Design review of a nanobody against an Aminobacterium zinc ribbon protein

The starting design was a 126-residue nanobody that sat with all three CDR loops against a zinc ribbon domain-containing protein from Aminobacterium. The structures and binding effects described here were all predicted by computation, and none was measured.

Target, possibly a single domain of the protein: MKKVCQNCGMPLEDPSLLGSERNGSLSHDYCIYCYRNGAFEQPRITIDEMIEKCIPFMVAEGFDKEKARQMLSEFLPRLHRWRSH

Starting nanobody: EVQLLESGGGLVQAGDSLRLSCAASGRTDSILAMGWFRQAPGKEREFVAAIFTIVGDTYYADSVKGRFTISRDNAKNTVYLQMNSLKPEDTAIYYCAAAGNLSLKGIRKLTYYDYWGQGTQVTVSS

Predicted structure:
Amino acid sequence: MKKVCQNCGMPLEDPSLLGSERNGSLSHDYCIYCYRNGAFEQPRITIDEMIEKCIPFMVAEGFDKEKARQMLSEFLPRLHRWRSH
Amino acid sequence: EVQLLESGGGLVQAGDSLRLSCAASGRTDSILAMGWFRQAPGKEREFVAAIFTIVGDTYYADSVKGRFTISRDNAKNTVYLQMNSLKPEDTAIYYCAAAGNLSLKGIRKLTYYDYWGQGTQVTVSS
């Protein structure tokens, strides 16, 4: 399976999109927009807020806004950051 | 991981219909898109049809529009390809594919799909 950011769902095939750990090494789980220096950029963001934040990127790719919301509402809860523990 | 198993292929006459099935097993909750590709003898694998599993939006190659219909049974994690008005040029091995991310511009491309079935042969005689 191709890797996706476990916070926002962005595909991580390009190494320039990977986030960073505190020691400067690349994150294997999170993108640069979500995770830098070993920490989440928005550690208190809710899943609903993340869904709304991701919608413009889906729309820019050509998805309908309401369908993008529906897809993200099913997809994001499957990611590690958002799974119930 | 995800395992995909195609069925329903066979030998038919031009003008006939055939229905392919692709059953998904394993981590099926990771699947966000499923599709069908085909490879005729001596040709490269080409896009046939795809569906986004959550919203049900469908996409088709121009060569099959109006003749083929992709559908999904979410309860069974199974995708179908109804092929009507079959032509000899539809002869190919048909492959099921699945992807674990969302990409509209990628849905027609081979590289978008993470998992592939073994394929099922469809032969249409004139």

Numbering runs sequentially along each chain, without an antibody scheme. The binder's Leu32 in CDR1, Phe52, Ile54 and Val55 in CDR2, and Leu102 in CDR3 covered a mostly helical patch that included target Met58, Phe63, Met71 and Phe75. Binder Asp29 and Asp57 made polar links to target Arg78 and Lys67. CDR3 also lay along target Glu61 to Phe63 and reached the target's N-terminus.

The first mutant had phenylalanine in place of Asp29, the CDR1 residue joined to target Arg78 by a backbone hydrogen bond. It was a poorer predicted binder than the start and was dropped. No reliable pose emerged, but an acid probably suited the neighborhood of that arginine better than a nonpolar ring did.

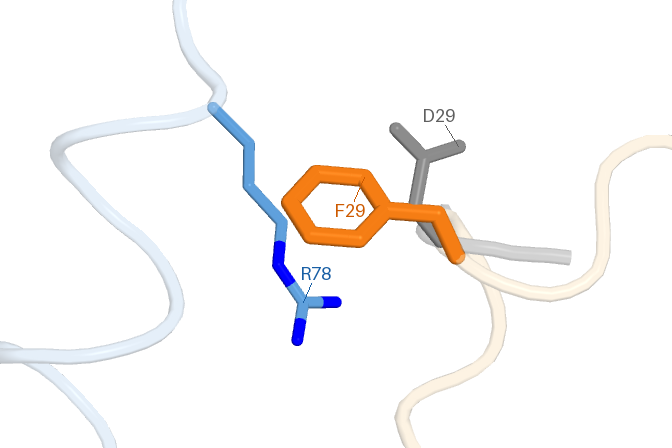
Phenylalanine (orange) in place of Asp29 (gray), with target Arg78 (blue). These views use one predicted model apiece and draw its polar contacts as dashes; the text counts only contacts that most of the models share.

Next came glutamine in place of Tyr112, a CDR3 residue that only grazed target Lys2. This mutant was predicted to bind more weakly than the start, and its placement was uncertain. So faint a contact did not explain the loss, though the ring may have helped support the loop.

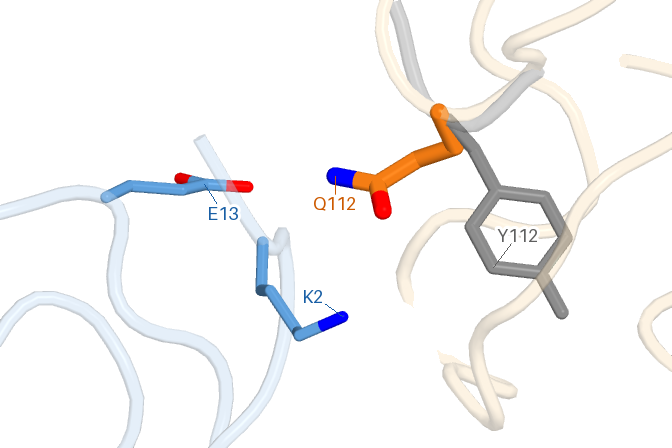
Glutamine in place of Tyr112, with target Lys2 and Glu13.

Arginine in place of Ser103 changed a CDR3 residue that lightly brushed target Glu61 and Phe63. Predicted binding was about the same, so the start was retained. The arginine formed a salt bridge with Glu61 and reached target Pro11, but binder Lys105 lost its contact with Glu61. One basic side chain may simply have displaced another.

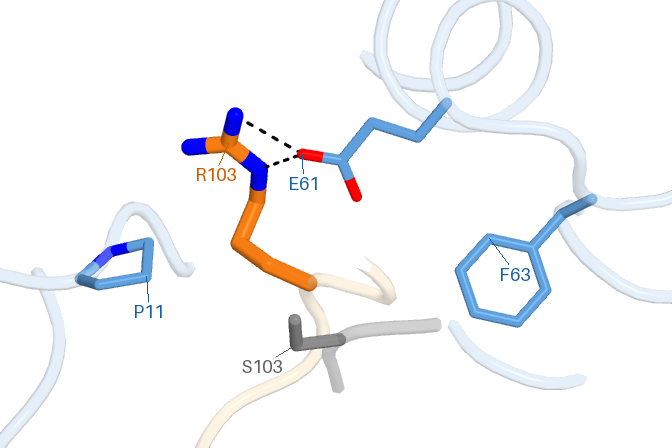
Arginine in place of Ser103, with target Pro11, Glu61 and Phe63.

The neighboring swap was tryptophan in place of Leu104, which lay against target Glu61, Gly62 and Phe63 and made a backbone hydrogen bond to Glu61. The result was a far poorer predicted binder than the start. No dependable pose was found; the indole was plausibly too bulky for a spot where the two chains came so close.

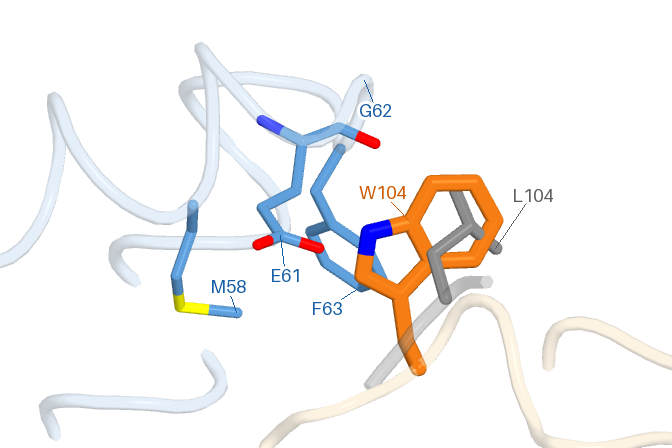
Tryptophan in place of Leu104, with target Met58, Glu61, Gly62 and Phe63.

In CDR2, serine was tried in place of Asp57, which rested against target Lys67 and formed a salt bridge with it. The mutant was predicted to bind far more weakly than the start and could not be placed with confidence. A short, neutral serine cannot pair charges with lysine, which suggested that the bridge was an important anchor.

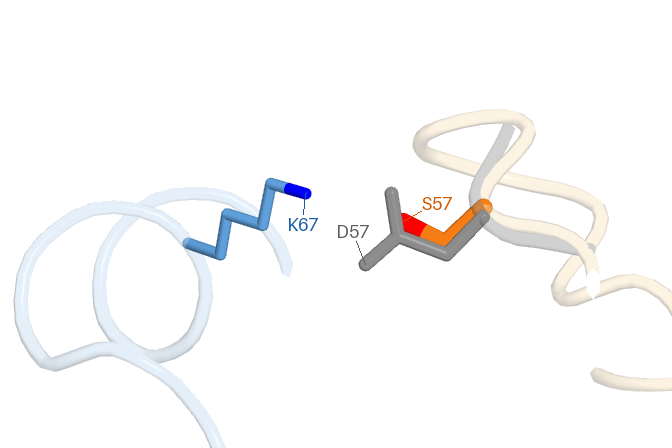
Serine in place of Asp57, with target Lys67.

Phenylalanine in place of Asn101 altered a CDR3 residue in marginal contact with target Lys2 and Val4. This was a better predicted binder and became the best design so far. The ring settled against target Lys2 and Pro11, probably covering nonpolar surface on the proline ring and lysine chain that the small, polar asparagine had left open.

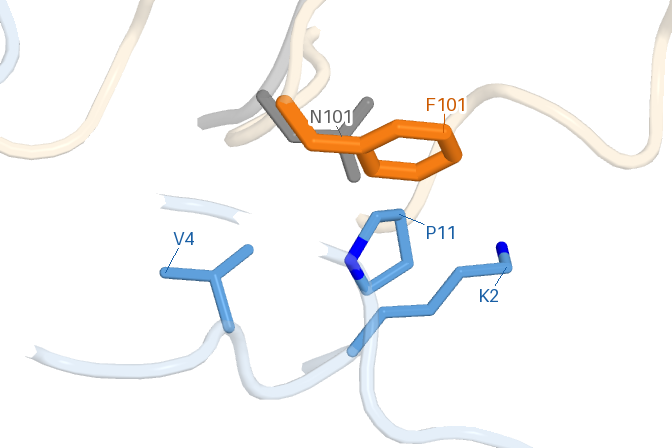
Phenylalanine in place of Asn101, with target Lys2, Val4 and Pro11.

With Phe101 carried forward, the next mutant had tyrosine in place of Leu32, the CDR1 side chain leaning on target Phe75. It was predicted to bind far more weakly than the best design so far. Its pose was unresolved, but a longer, rigid side chain with a polar tip may have fitted this hydrophobic contact badly.

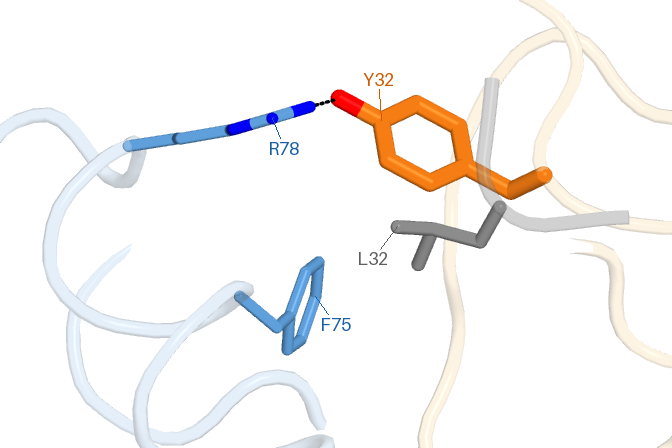
Tyrosine in place of Leu32, with target Phe75 and Arg78.

Near the end of CDR3, tryptophan went in place of Asp114. The aspartate touched target Met1 and Lys2, holding the lysine by a salt bridge and a hydrogen bond to its backbone. The mutant was predicted to bind far more tightly, and the swap was kept alongside Phe101. The tryptophan spread across target Lys2, Lys3, Val4 and Glu13 and hydrogen-bonded to Glu13. Binder Thr111 lost its backbone hydrogen bond to Lys2, and binder Tyr115 left Met1. Broad coverage by the indole apparently outweighed these losses and that of the salt bridge.

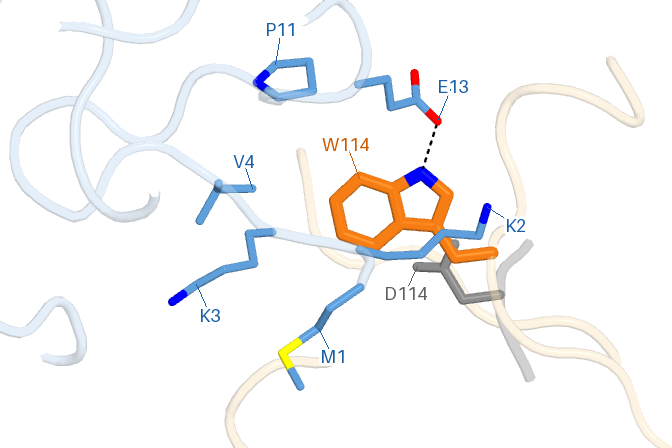
Tryptophan in place of Asp114, with target Met1, Lys2, Lys3, Val4, Pro11 and Glu13.

Serine was then put in place of Phe52, whose ring in CDR2 met target Phe63 and Met71. This made a far poorer predicted binder than the best design so far, with no trustworthy pose. The small, polar serine probably left a gap in the hydrophobic center of the interface.

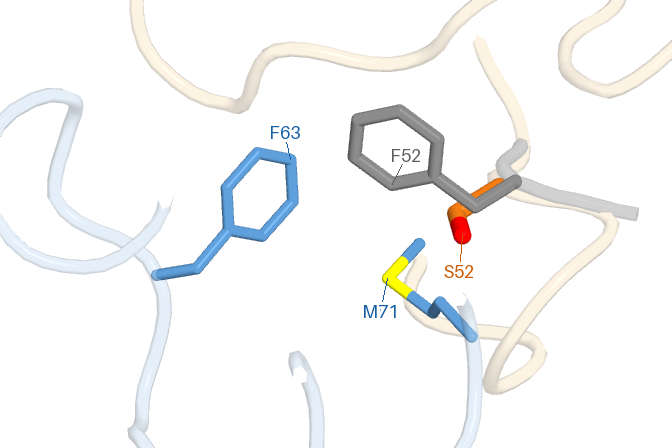
Serine in place of Phe52, laid onto the earlier design's pose, with target Phe63 and Met71.

Isoleucine in place of Val55 lengthened a CDR2 side chain that by then touched target Gln70 and Met71. Predicted binding was essentially unchanged, and valine stayed. Isoleucine met the same residues, so its extra carbon seemed to add little. Elsewhere, binder Lys105 gained hydrogen bonds to the backbone of target Ala60 and Glu61, while binder Leu104 lost its bond to Glu61.

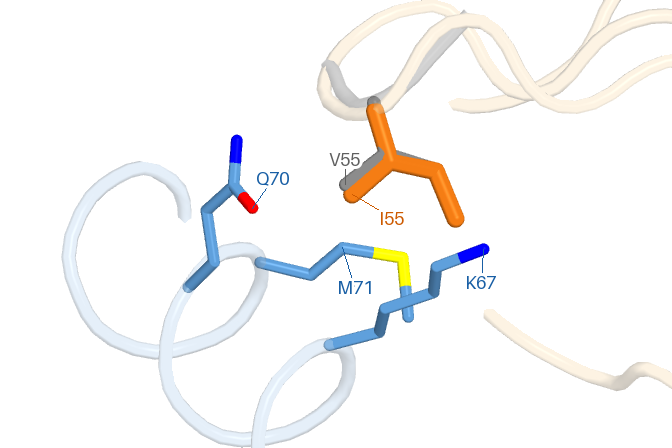
Isoleucine in place of Val55, with target Lys67, Gln70 and Met71.

Asparagine in place of Phe101, which now rested on target Pro11, restored the starting residue in the presence of Trp114. The mutant was predicted to bind far more weakly, so phenylalanine remained. Asparagine still reached Pro11, but binder Trp114 lost its hydrogen bond to target Glu13. The phenyl ring may both have covered the proline better and helped to seat the tryptophan.

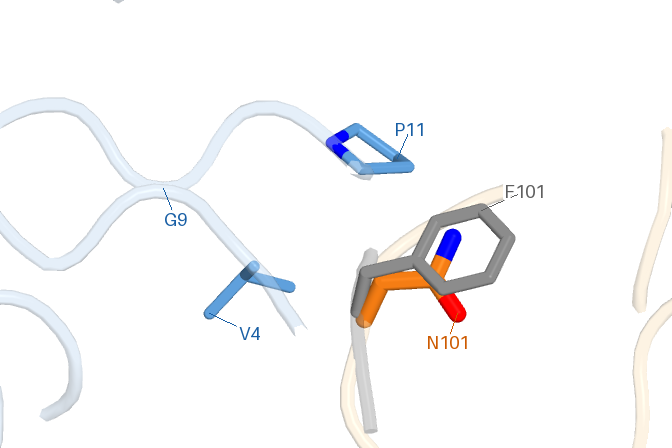
Asparagine in place of Phe101, with target Val4, Gly9 and Pro11.

Another mutant carried lysine in place of Gly106, a CDR3 residue with no consistent target contact. It was a better predicted binder, and Lys106 joined Phe101 and Trp114 in the best design so far. The lysine itself only skimmed target Glu61. Binder Ser103 closed onto that glutamate, and binder Leu104's hydrogen bond to it became one between the two backbones. Binder Val55 regained target Lys67, while Trp114 lost touch with target Val4. Added positive charge near Glu61, or a stiffer loop without glycine, could have accounted for the gain.

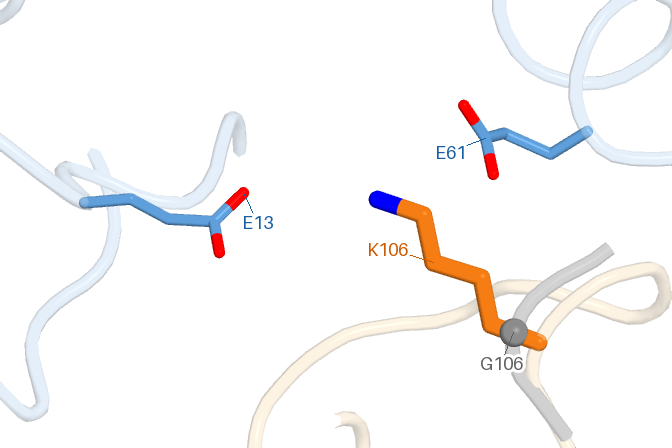
Lysine in place of Gly106, with target Glu13 and Glu61.

Arginine was tried in place of Lys105, which lay against target Glu61 and shared a backbone-to-backbone hydrogen bond with it. The mutant was predicted to bind about as tightly as the best design so far and was not adopted. Arginine kept those contacts and added a salt bridge to Glu61, so either basic residue appeared to serve.

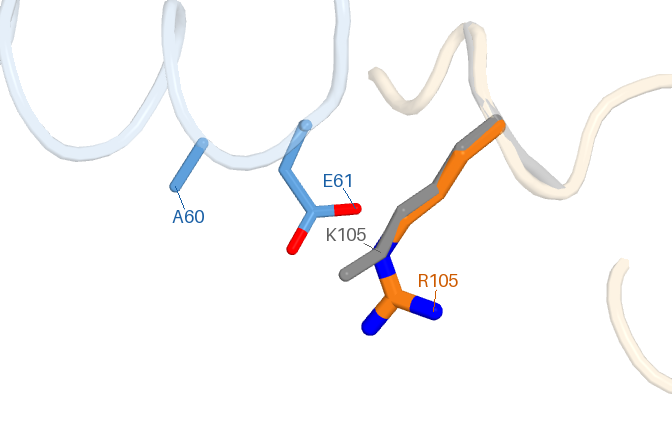
Arginine in place of Lys105, with target Ala60 and Glu61.

Arginine in place of Tyr115 changed a CDR3 residue that now leaned on target Lys2. It gave a far poorer predicted binder and was set aside. The arginine found no stable partner, perhaps because the lysine-rich N-terminus repelled it. Binder Asp29 also lost its hydrogen bond to target Arg78 and Val55 its contact with target Lys67, although binder Lys105 gained a hydrogen bond to the backbone of target Ala60.

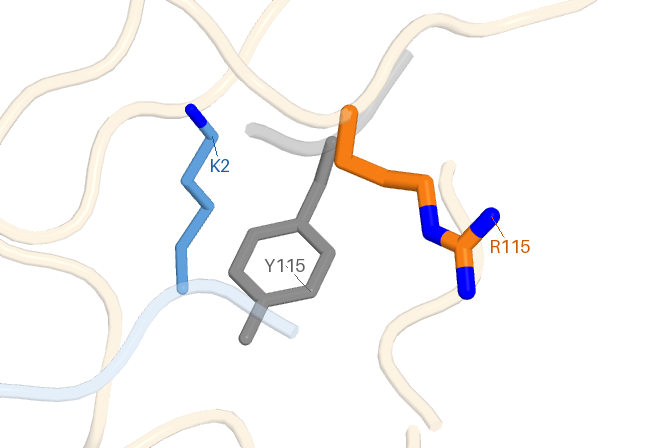
Arginine in place of Tyr115, with target Lys2.

Isoleucine in place of Val55 came up again, this time with Lys106 present and the valine touching target Lys67, Gln70 and Met71. Predicted binding stayed about level, and valine was retained. Isoleucine held Gln70 and Met71 but not Lys67, while binder Trp114 recovered target Val4. The two branched side chains seemed nearly interchangeable.

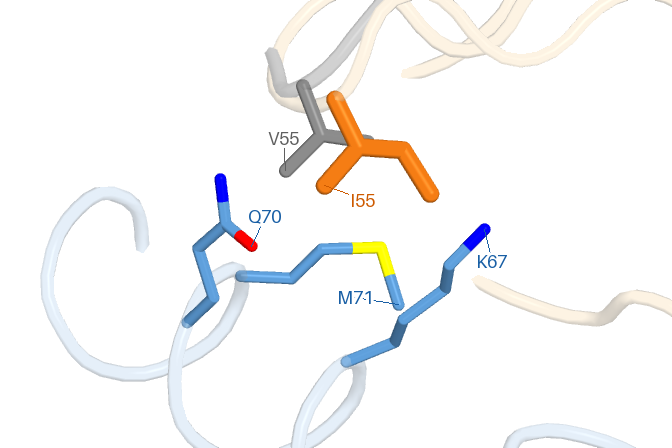
Isoleucine in place of Val55, shown with target Lys67, Gln70 and Met71.

Tyrosine in place of Lys105 put an aromatic ring at the position that lay against target Glu61 and bonded to its backbone. This mutant was predicted to bind far more weakly than the best design so far. Tyrosine kept the backbone bond and touched target Ala60, Glu61 and Gly62, while binder Val55 lost target Lys67. Since arginine had been tolerated, the missing positive charge was a likely cause, despite the wider contact.

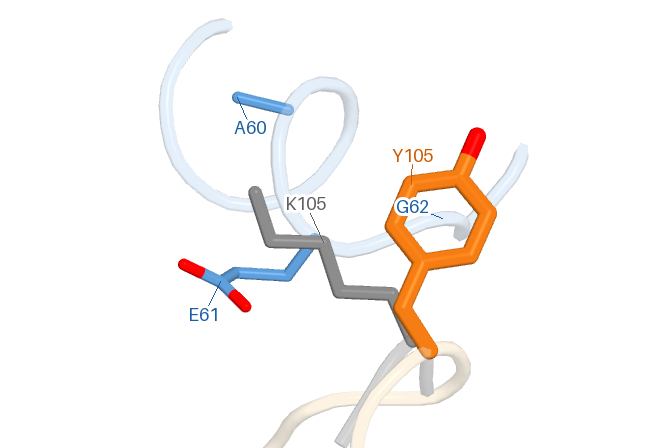
Tyrosine in place of Lys105, with target Ala60, Glu61 and Gly62.

The best design overall had phenylalanine in place of Asn101, lysine in place of Gly106 and tryptophan in place of Asp114. It was a far better predicted binder than the start, with a confidently modelled interface. In that model Trp114 lay on target Lys2 and Lys3 with a backbone hydrogen bond to Lys2; its earlier bond to Glu13 was not seen.

Final nanobody: EVQLLESGGGLVQAGDSLRLSCAASGRTDSILAMGWFRQAPGKEREFVAAIFTIVGDTYYADSVKGRFTISRDNAKNTVYLQMNSLKPEDTAIYYCAAAGFLSLKKIRKLTYYWYWGQGTQVTVSS

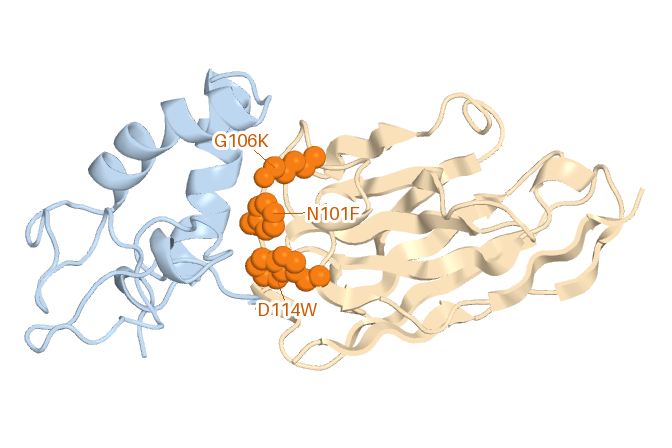
The final complex, with the target pale blue, the binder pale orange and the side chains that differ from the start as orange spheres.

The predictions favored a hydrophobic center, with binder Leu32, Phe52, Ile54, Leu102 and valine or isoleucine at 55 covering target Met58, Phe63, Met71 and Phe75. Around it they favored aspartates at binder positions 29 and 57, facing target Arg78 and Lys67. Along target Glu61 to Phe63, they preferred a CDR3 that paired backbone with backbone and carried leucine at 104, a basic residue at 105 and lysine at 106. Toward the target's N-terminus and Pro11, they preferred aromatic side chains at binder positions 101, 114 and 115, with Tyr112 left in place. They weighed most heavily against bulky rings at 32, 104 or 105, serine at 52 or 57, a return to asparagine at 101, and arginine at 115.